# A nanobody against an L,D-transpeptidase domain

A binder at this site has to deal with two kinds of chemistry at once: acidic side chains, which are costly to take out of water without a polar partner, and leucines and a valine, which suit nonpolar cover. Loops and a stretch of strand supply most of the surface, with a glutamate coming from a helix. The target is an L,D-TPase catalytic domain-containing protein from Pseudomonadota, and the binder is a 121-residue nanobody. All structures and binding effects here come from computational prediction, not from experiments.

Target sequence: MRIAFLFFIFLLSSCSYEKKNYSLLDVKRIYVDKSERKMFLLDDLDGTVAEYDIRLGTNPIGHKIKEGDGKTPEGKYVITWHNPQSKYYKSIRISYPNSDDRKRAAALGVSPGGDIMVHGVDFASYKHHRQKKDWTAGCIAVDNQDMDEIFYNVKDGTEITIVP

Starting nanobody: QVQLVESGGGLVQAGGSLRLSCAASGFTGIIYFMRWYRQAPGKEREWVAAIRVRRDKKYYADSVKGRFTISRDNAKNTVYLQMNSLKPEDTAVYYCNVKIIDGGGTKYSYWGQGTQVTVSA

Computed backbone of the complex, before any changes:
């Protein structure tokens, strides 16, 4: 009974998880075009395997310099962590600030900020997101369906390049 | 035996059109992704277009956007590339790629042998 019960719970969880976590994309890197408000998942031959509409920080032009500036970072980073229980549905963490970001912020006497994510939306943010307005503090926001696909197909360590 | 049969290549004058086909057979499972790549002499293979079967979403390289259209026939397991307003720089061997998932969840990737497209001035 105890082993059968654990097996039953695992099978139900595994079946639901397999349907939702049915990974079909071979993702090598992520490419974000800020000016076009697009995120691309790319394979090992730089072919597009997925494309998503995104929203940026409220001050979207230029590279993030300091905490609170509302800017979305630019440059080369990596995905460092997955959070299935985000305030914004699900999230993956971008490795901002890197060493150059930290040096620049230190020279200016400011905090570079951190916790820059690709994430979904919550109830409070949904109005702006639906109106295609940039609404984050610097994170990259996507629809929740898109976030599910990103979350289950992008591994920690995946490169992300963010261009103006 | 899994086979990808590409057809529709040939010689065409600039401004002309060609339609490439790639028919997949001899497999079990479901095709979930179909793509076109091309390789010109002395250049690296470059991505041209892709279609996600389940979502029916289509993607194009910037160099062909507005001129090329990818499509598929579900019943025939065939992907097409309609190439309009062809330019000499479209001259290349065009390769079909198909991604398949079997009943056990194993993923496979198959490439065709390529079909030559030559666009003369």
């Amino acid at each position: 009974m105890r082993i059968a019960f654990l097996f039953f719970i695992f099978l139900l969880s595994s079946c639901s998880y397999e349907k939702k976590n049915y990974s079909l994309l071979d993702v090598k890197r992520i490419y974000v075009d800020k000016s076009e408000r697009k995120m691309f998942l790319l394979d090992d031959l730089d072919g597009t395997v997925a494309e998503y509409d995104i929203r940026l920080g409220t001050n979207p032009i230029g590279h993030k310099i300091k905490e609170g500036d509302g800017k979305t970072p630019e440059g080369k980073y990596v995905i460092t962590w997955h959070n299935p229980q985000s305030k914004y549905y699900k999230s993956i963490r971008i490795s901002y600030p890197n060493s150059d970001d930290r040096k620049r912020a230190a020279a200016l006497g400011v905090s570079p900020g951190g916790d820059i994510m690709v994430h979904g939306v919550d109830f409070a943010s949904y109005k702006h997101h639906r109106q295609k307005k940039d609404w984050t503090a610097g994170c990259i926001a996507v629809d929740n369906q898109d976030m599910d696909e990103i979350f289950y197909n992008v591994k920690d360590g995946t490169e992300i390049t963010i261009v103006p | 035996q899994v086979q990808l049969v590409e057809s529709g290549g040939g010689l065409v004058q600039a401004g002309g059109s060609l339609r490439l086909s790639c028919a997949a057979s001899g497999f079990t499972g479901i095709i979930y992704f179909m793509r076109w790549y091309r390789q010109a002499p002395g250049k690296e293979r470059e991505w041209v277009a892709a279609i996600r079967v389940r979502r029916d979403k289509k993607y194009y390289a910037d160099s062909v956007k507005g001129r090329f259209t990818i499509s598929r026939d579900n019943a025939k397991n065939t992907v097409y590339l309609q190439m309009n307003s062809l330019k000499p720089e479209d001259t290349a061997v065009y390769y079909c790629n198909v991604k398949i998932i079997d009943g056990g969840g194993t993923k496979y990737s198959y490439w065709g042998q390529g079909t030559q497209v030559t666009v003369s001035a």

Numbering is sequential along each chain, not by an antibody scheme. Each design is compared with the template, the best sequence up to that point. Replacements are always in the binder.

## CDR2 and CDR1

The predicted effect of R54L on binding is favorable, and this design becomes the template. Both side chains only graze target L24 from CDR2, so the contacts do not explain the gain.

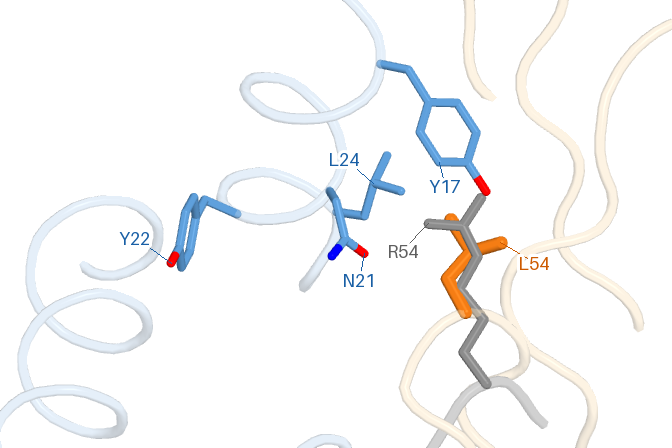
R54L near target Y22 and L24, with the old side chain gray, the new one orange and target residues blue. Only one of the repeated predictions is pictured each time, with dashes for its possible hydrogen bonds; a bond that most other predictions lack is treated as absent in the text.

Predicted affinity for the F33H variant stays about the same, so the template stands. In CDR1, histidine rests on target V49 as phenylalanine does and also reaches L25. A more polar ring seems acceptable here.

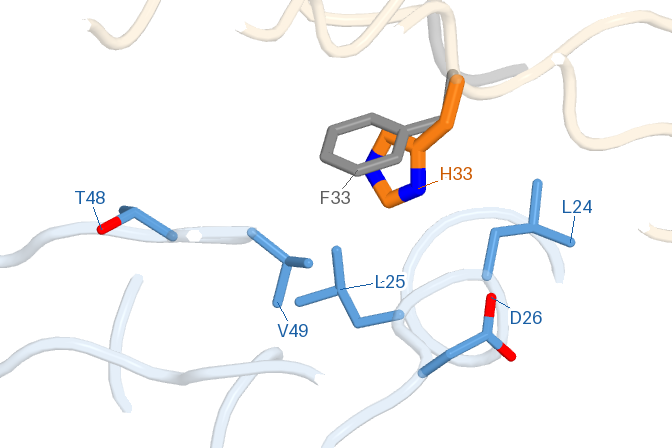
F33H with target L25 and V49.

The modelled consequence of R35Y is weakened binding, and it is dropped. The CDR1 salt bridge to target D43 becomes a hydrogen bond. Binder F33 gains contact with target L25, but binder K99 loses its salt bridge to target D26. A neutral hydroxyl is probably a poor substitute for a positive charge among these aspartates.

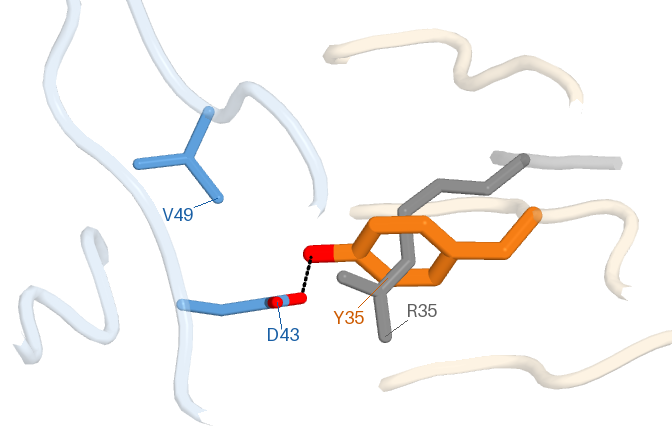
R35Y with target D43 and V49.

## CDR3 and the neighboring loops

Checked in silico, T106E with K107P looks like an upgrade, and the pair enters the template. Position 106 goes from no steady contact to brushing target Y22. Proline gives up the lysine's salt bridge to target D26 and hydrogen bond to the S23 backbone, and lies against L24 instead.

The pose shifts: binder R35 now pairs with target D26 as well as D43, and binder Y32 hydrogen-bonds to the target L24 backbone. Binder R45 takes over from W111 against target L45. The gain may come from this reseating, though neither replacement can be credited alone.

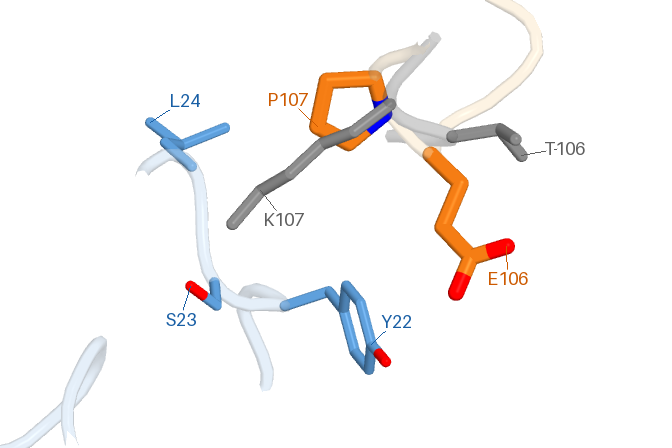
K107P and T106E by target Y22, S23 and L24, with the old binder laid onto the new pose.

Due to F33L, R35H and R52N together, the predicted interaction is badly undermined, and the template is unchanged. Leucine still covers target V49. Histidine trades the salt bridges to target D26 and D43 for a hydrogen bond to the T48 backbone. Asparagine swaps packing on target L25 and a salt bridge to E149 for hydrogen bonds to E149 and the V49 backbone. Binder K99 also loses its salt bridge. Lost charge pairing is a likely cause, but the replacements are not separated.

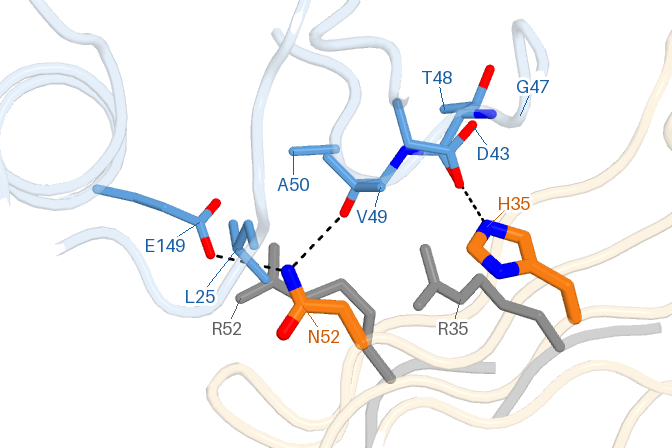
R52N and R35H with target D43, T48, V49 and E149.

The computed effect of I101L is neutral, and it is not kept. Isoleucine has no steady contact and leucine only skims target L24, as fits a position at the margin of the interface.

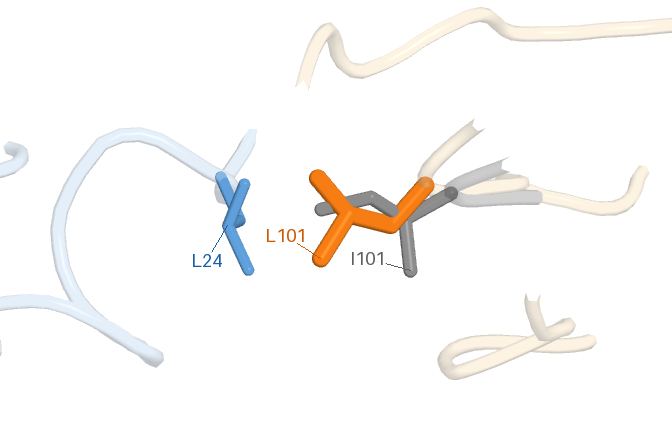
I101L beside target L24.

Predicted affinity for the R52Q variant is essentially unchanged, and arginine stays. Glutamine still lies against target L25 and turns the E149 salt bridge into a hydrogen bond. Reach and hydrogen bonding may matter more here than charge.

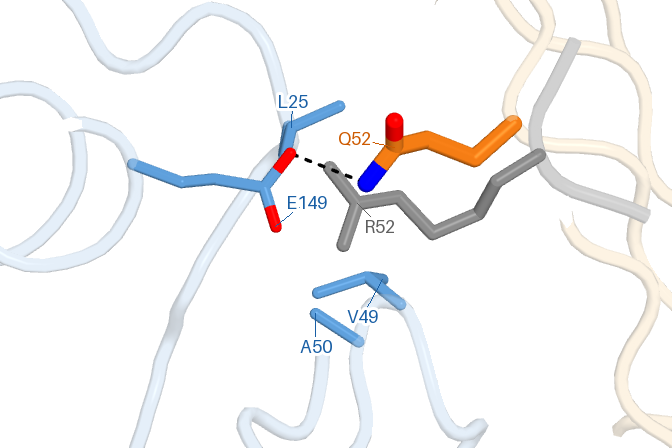
R52Q with target L25 and E149.

The modelled consequence of E106W with P107W is preserved binding, so the template holds. Position 106 loses its faint touch on target Y22, while the tryptophan at 107 covers both Y22 and L24. The added bulk fits but brings no evident net benefit.

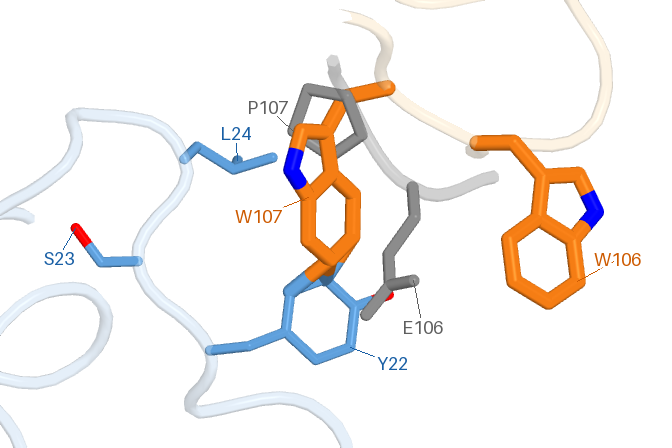
P107W and E106W by target Y22, S23 and L24.

## The acidic residues and their partners

In silico, R35I looks like a major downgrade and is discarded. Isoleucine makes no steady contact where arginine bridges target D26 and D43, and binder R45, Y59 and K99 each lose some packing. This lone replacement suggests that the aspartates need their cationic partner.

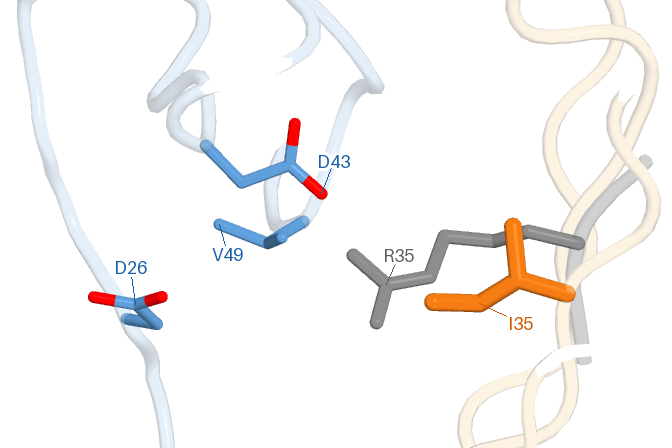
R35I with target D26, D43 and V49.

With Y32L and R55Y, the modelled interaction is undermined, and neither is kept. Leucine loses the hydrogen bond to the target L24 backbone and most of the packing on that residue. Tyrosine at 55 forfeits salt bridges to target D146 and E149, only grazing the latter. Either loss could be responsible.

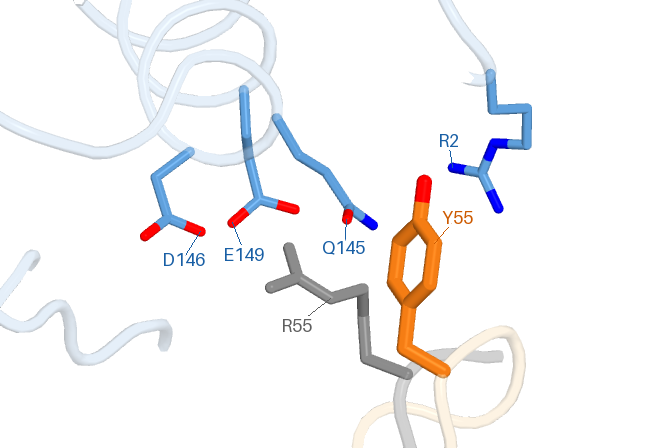
R55Y with target Q145, D146 and E149.

The predicted effect of F33L, R55G and E106T together is favorable, making this the template. Leucine sits lightly by target L25 and V49, glycine abandons the salt bridges to target D146 and E149, and the restored threonine has no steady contact. Binder R52 gains a hydrogen bond to the target V49 backbone.

The contacts explain little of the gain, and no replacement is isolated. Still, the R55 salt bridges appear dispensable, which makes Y32L a plausible suspect in the previous design.

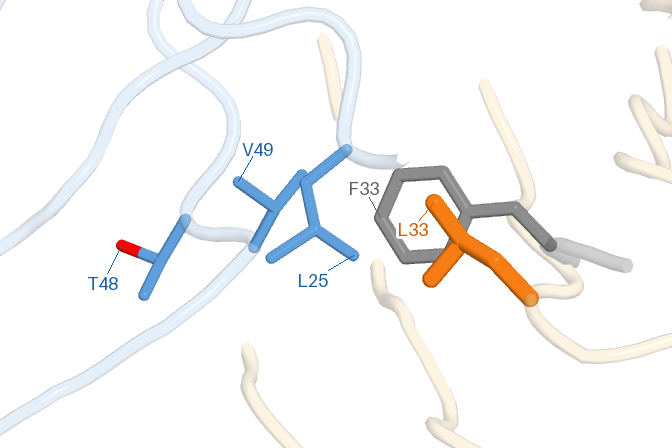
F33L with target L25, T48 and V49.

## The strand and the central loop contacts

Predicted affinity for the Y59L and S109E variant falls sharply, so it is set aside. The CDR2 tyrosine lies along target T48, V49, A50 and E51, whereas leucine reaches only T48 and V49. Serine at 109 skims target D26, while glutamate lands near the like-charged target D44. The pose shifts, breaking the links from binder R35 to target D26 and from binder Y37 to target D43. Reduced coverage and repulsion may both contribute.

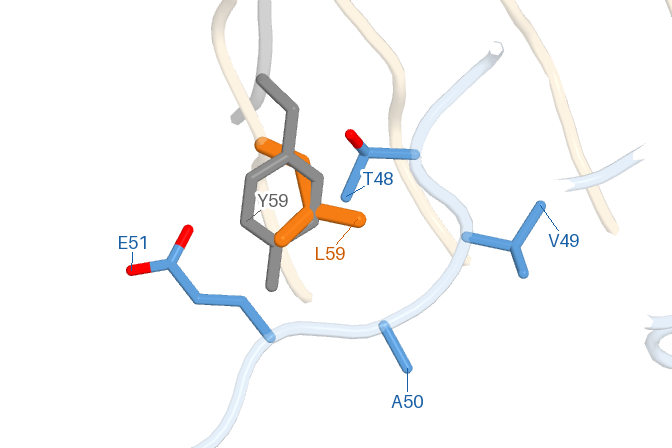
Y59L along target T48, V49, A50 and E51.

The computed consequence of Y32F, Y59N and I101T is greatly weakened binding, and the template remains. Phenylalanine still packs against target L24 but lacks the hydroxyl, and the backbone hydrogen bond disappears. Asparagine touches target T48 and hydrogen-bonds to E51, leaving V49 and A50. Threonine loses the slight contact with target L24. The two tyrosines are likely the larger losses, though this design cannot apportion them.

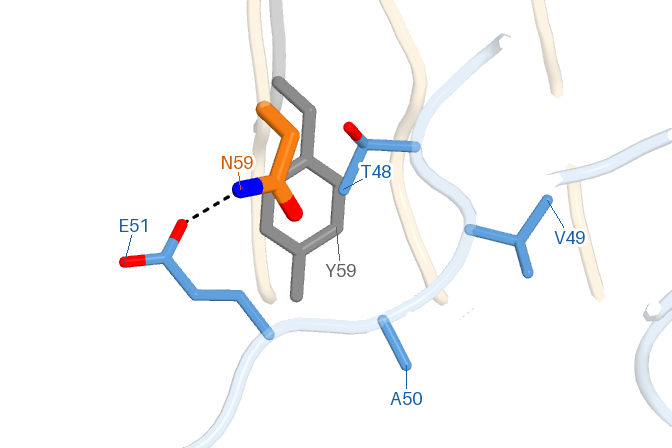
Y59N along target T48, V49, A50 and E51.

Checked in silico on the current template, R35Y looks like a severe downgrade and is again dropped. No reliable binding geometry emerges. Arginine now serves both target D26 and D43, which may be why tyrosine costs more than before.

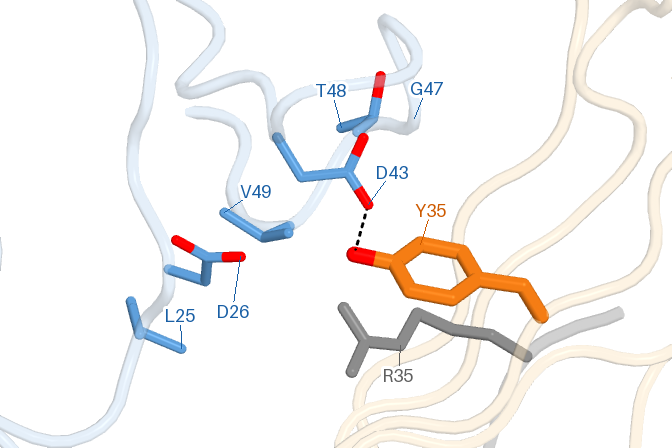
R35Y with target D26, D43 and V49.

Due to R52Y, Y59F and I101M, the predicted interaction is severely undermined, and none carries forward. The template's R52 engages target L25, V49 and E149, its Y59 covers the strand, and its I101 grazes target L24. The variant cannot be placed with confidence, so its contacts and the cause remain unknown.

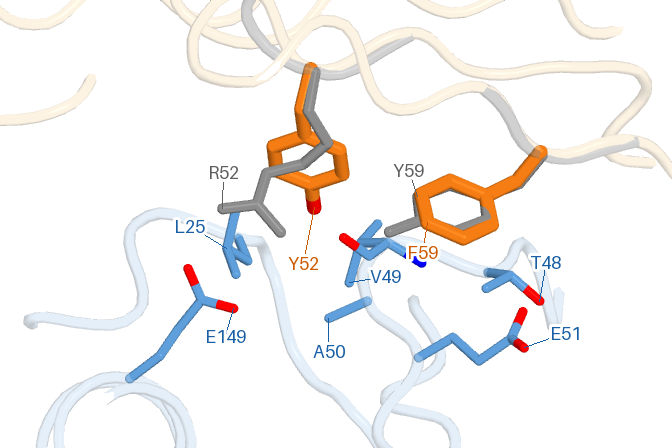
R52Y and Y59F by target L25, T48 to E51 and E149, with the variant laid onto the template's pose.

## The loops facing target L24 to D26

The modelled effect of L33F, K99E and I101P is strongly detrimental, leaving the template in place. Again there is no trustworthy pose. Positions 33 and 101 make only light contacts beforehand, and earlier templates accommodate F33. Reversing the charge of K99, which pairs with target D26, is a plausible cause, though proline could also distort CDR3.

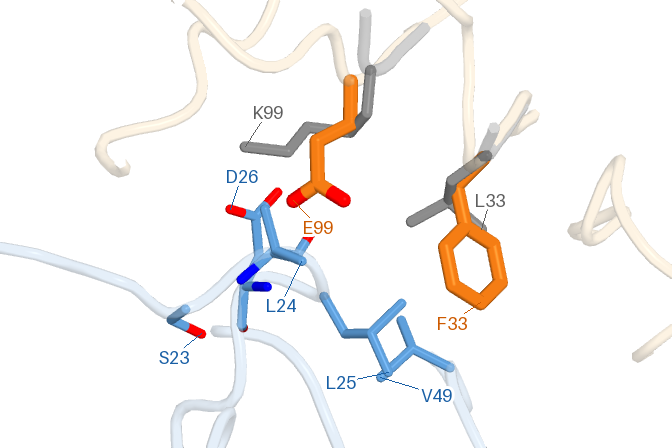
K99E and L33F by target L24, L25, D26 and V49, with the variant laid onto the template's pose.

Predicted affinity for the I101E variant goes down, so isoleucine stays. The light contact moves from target L24 to K20, without a salt bridge. Binder Y32 and R52 lose their hydrogen bonds to the target backbone. Since leucine is tolerated here, the added charge may be what unsettles the interface.

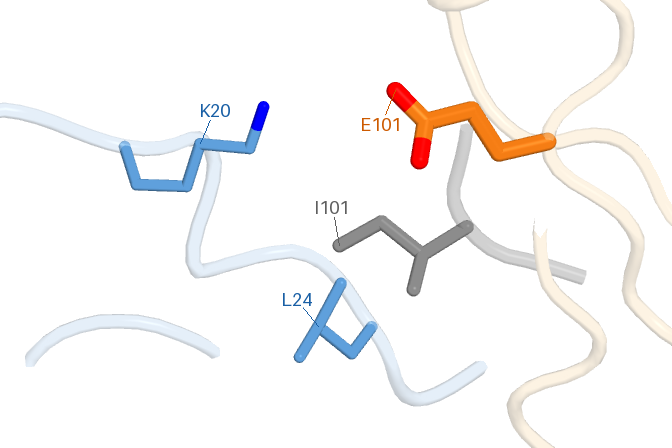
I101E with target K20 and L24.

The computed consequence of R52N, G103D and P107V is much weaker binding, and the design is not adopted. The pose shifts, and asparagine holds none of the arginine's contacts with target L25, V49 or E149. Position 103 has no steady contact before or after, and valine still rests on target L24. Asparagine may be too short where glutamine suffices, but it is never tried alone.

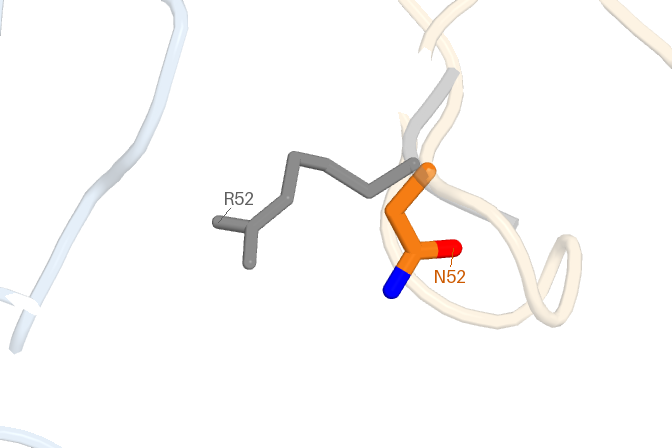
R52N, with the old binder laid onto the new pose and no target residue near enough to draw.

## The interface as a whole

The best design is the last template, carrying F33L, R54L, R55G and K107P. Its predicted binding is far better than that of the start, and its interface is modelled with confidence.

Final nanobody: QVQLVESGGGLVQAGGSLRLSCAASGFTGIIYLMRWYRQAPGKEREWVAAIRVLGDKKYYADSVKGRFTISRDNAKNTVYLQMNSLKPEDTAVYYCNVKIIDGGGTPYSYWGQGTQVTVSA

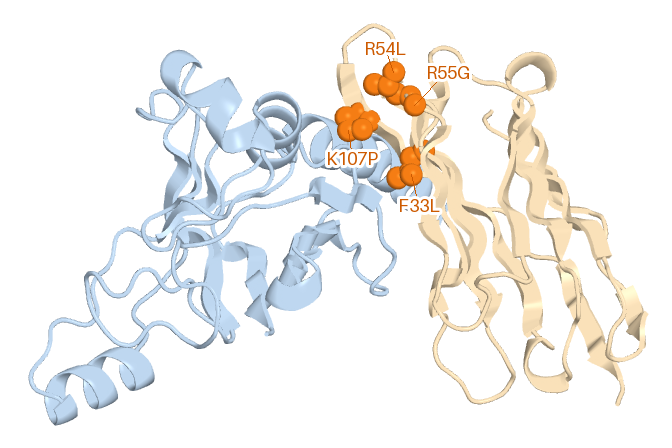
The final complex, with the target pale blue, the binder pale orange and side chains that differ from the start as orange spheres.

The predictions most clearly favor arginine at binder position 35, bridging target D26 and D43. With less direct evidence, they favor lysine at 99 against target D26, tyrosine at 32 for target L24 and its backbone, and tyrosine at 59 along target T48 to E51. Position 52 suits a long hydrogen-bond donor, arginine or glutamine, that reaches target L25 and E149. Proline at 107 provides nonpolar cover for target L24.

Framework Y37, R45 and W47 complete the interface against target D43, L45, G47 and T48, though they are never varied. Positions 33 and 106 are more permissive, and 54 and 55 need no positive charge.

The predictions argue against removing R35 or placing glutamate at 101. On the evidence of combined replacements only, they also disfavor acids at 99 and 109, asparagine or tyrosine at 52, and giving up the tyrosine at 32 or 59.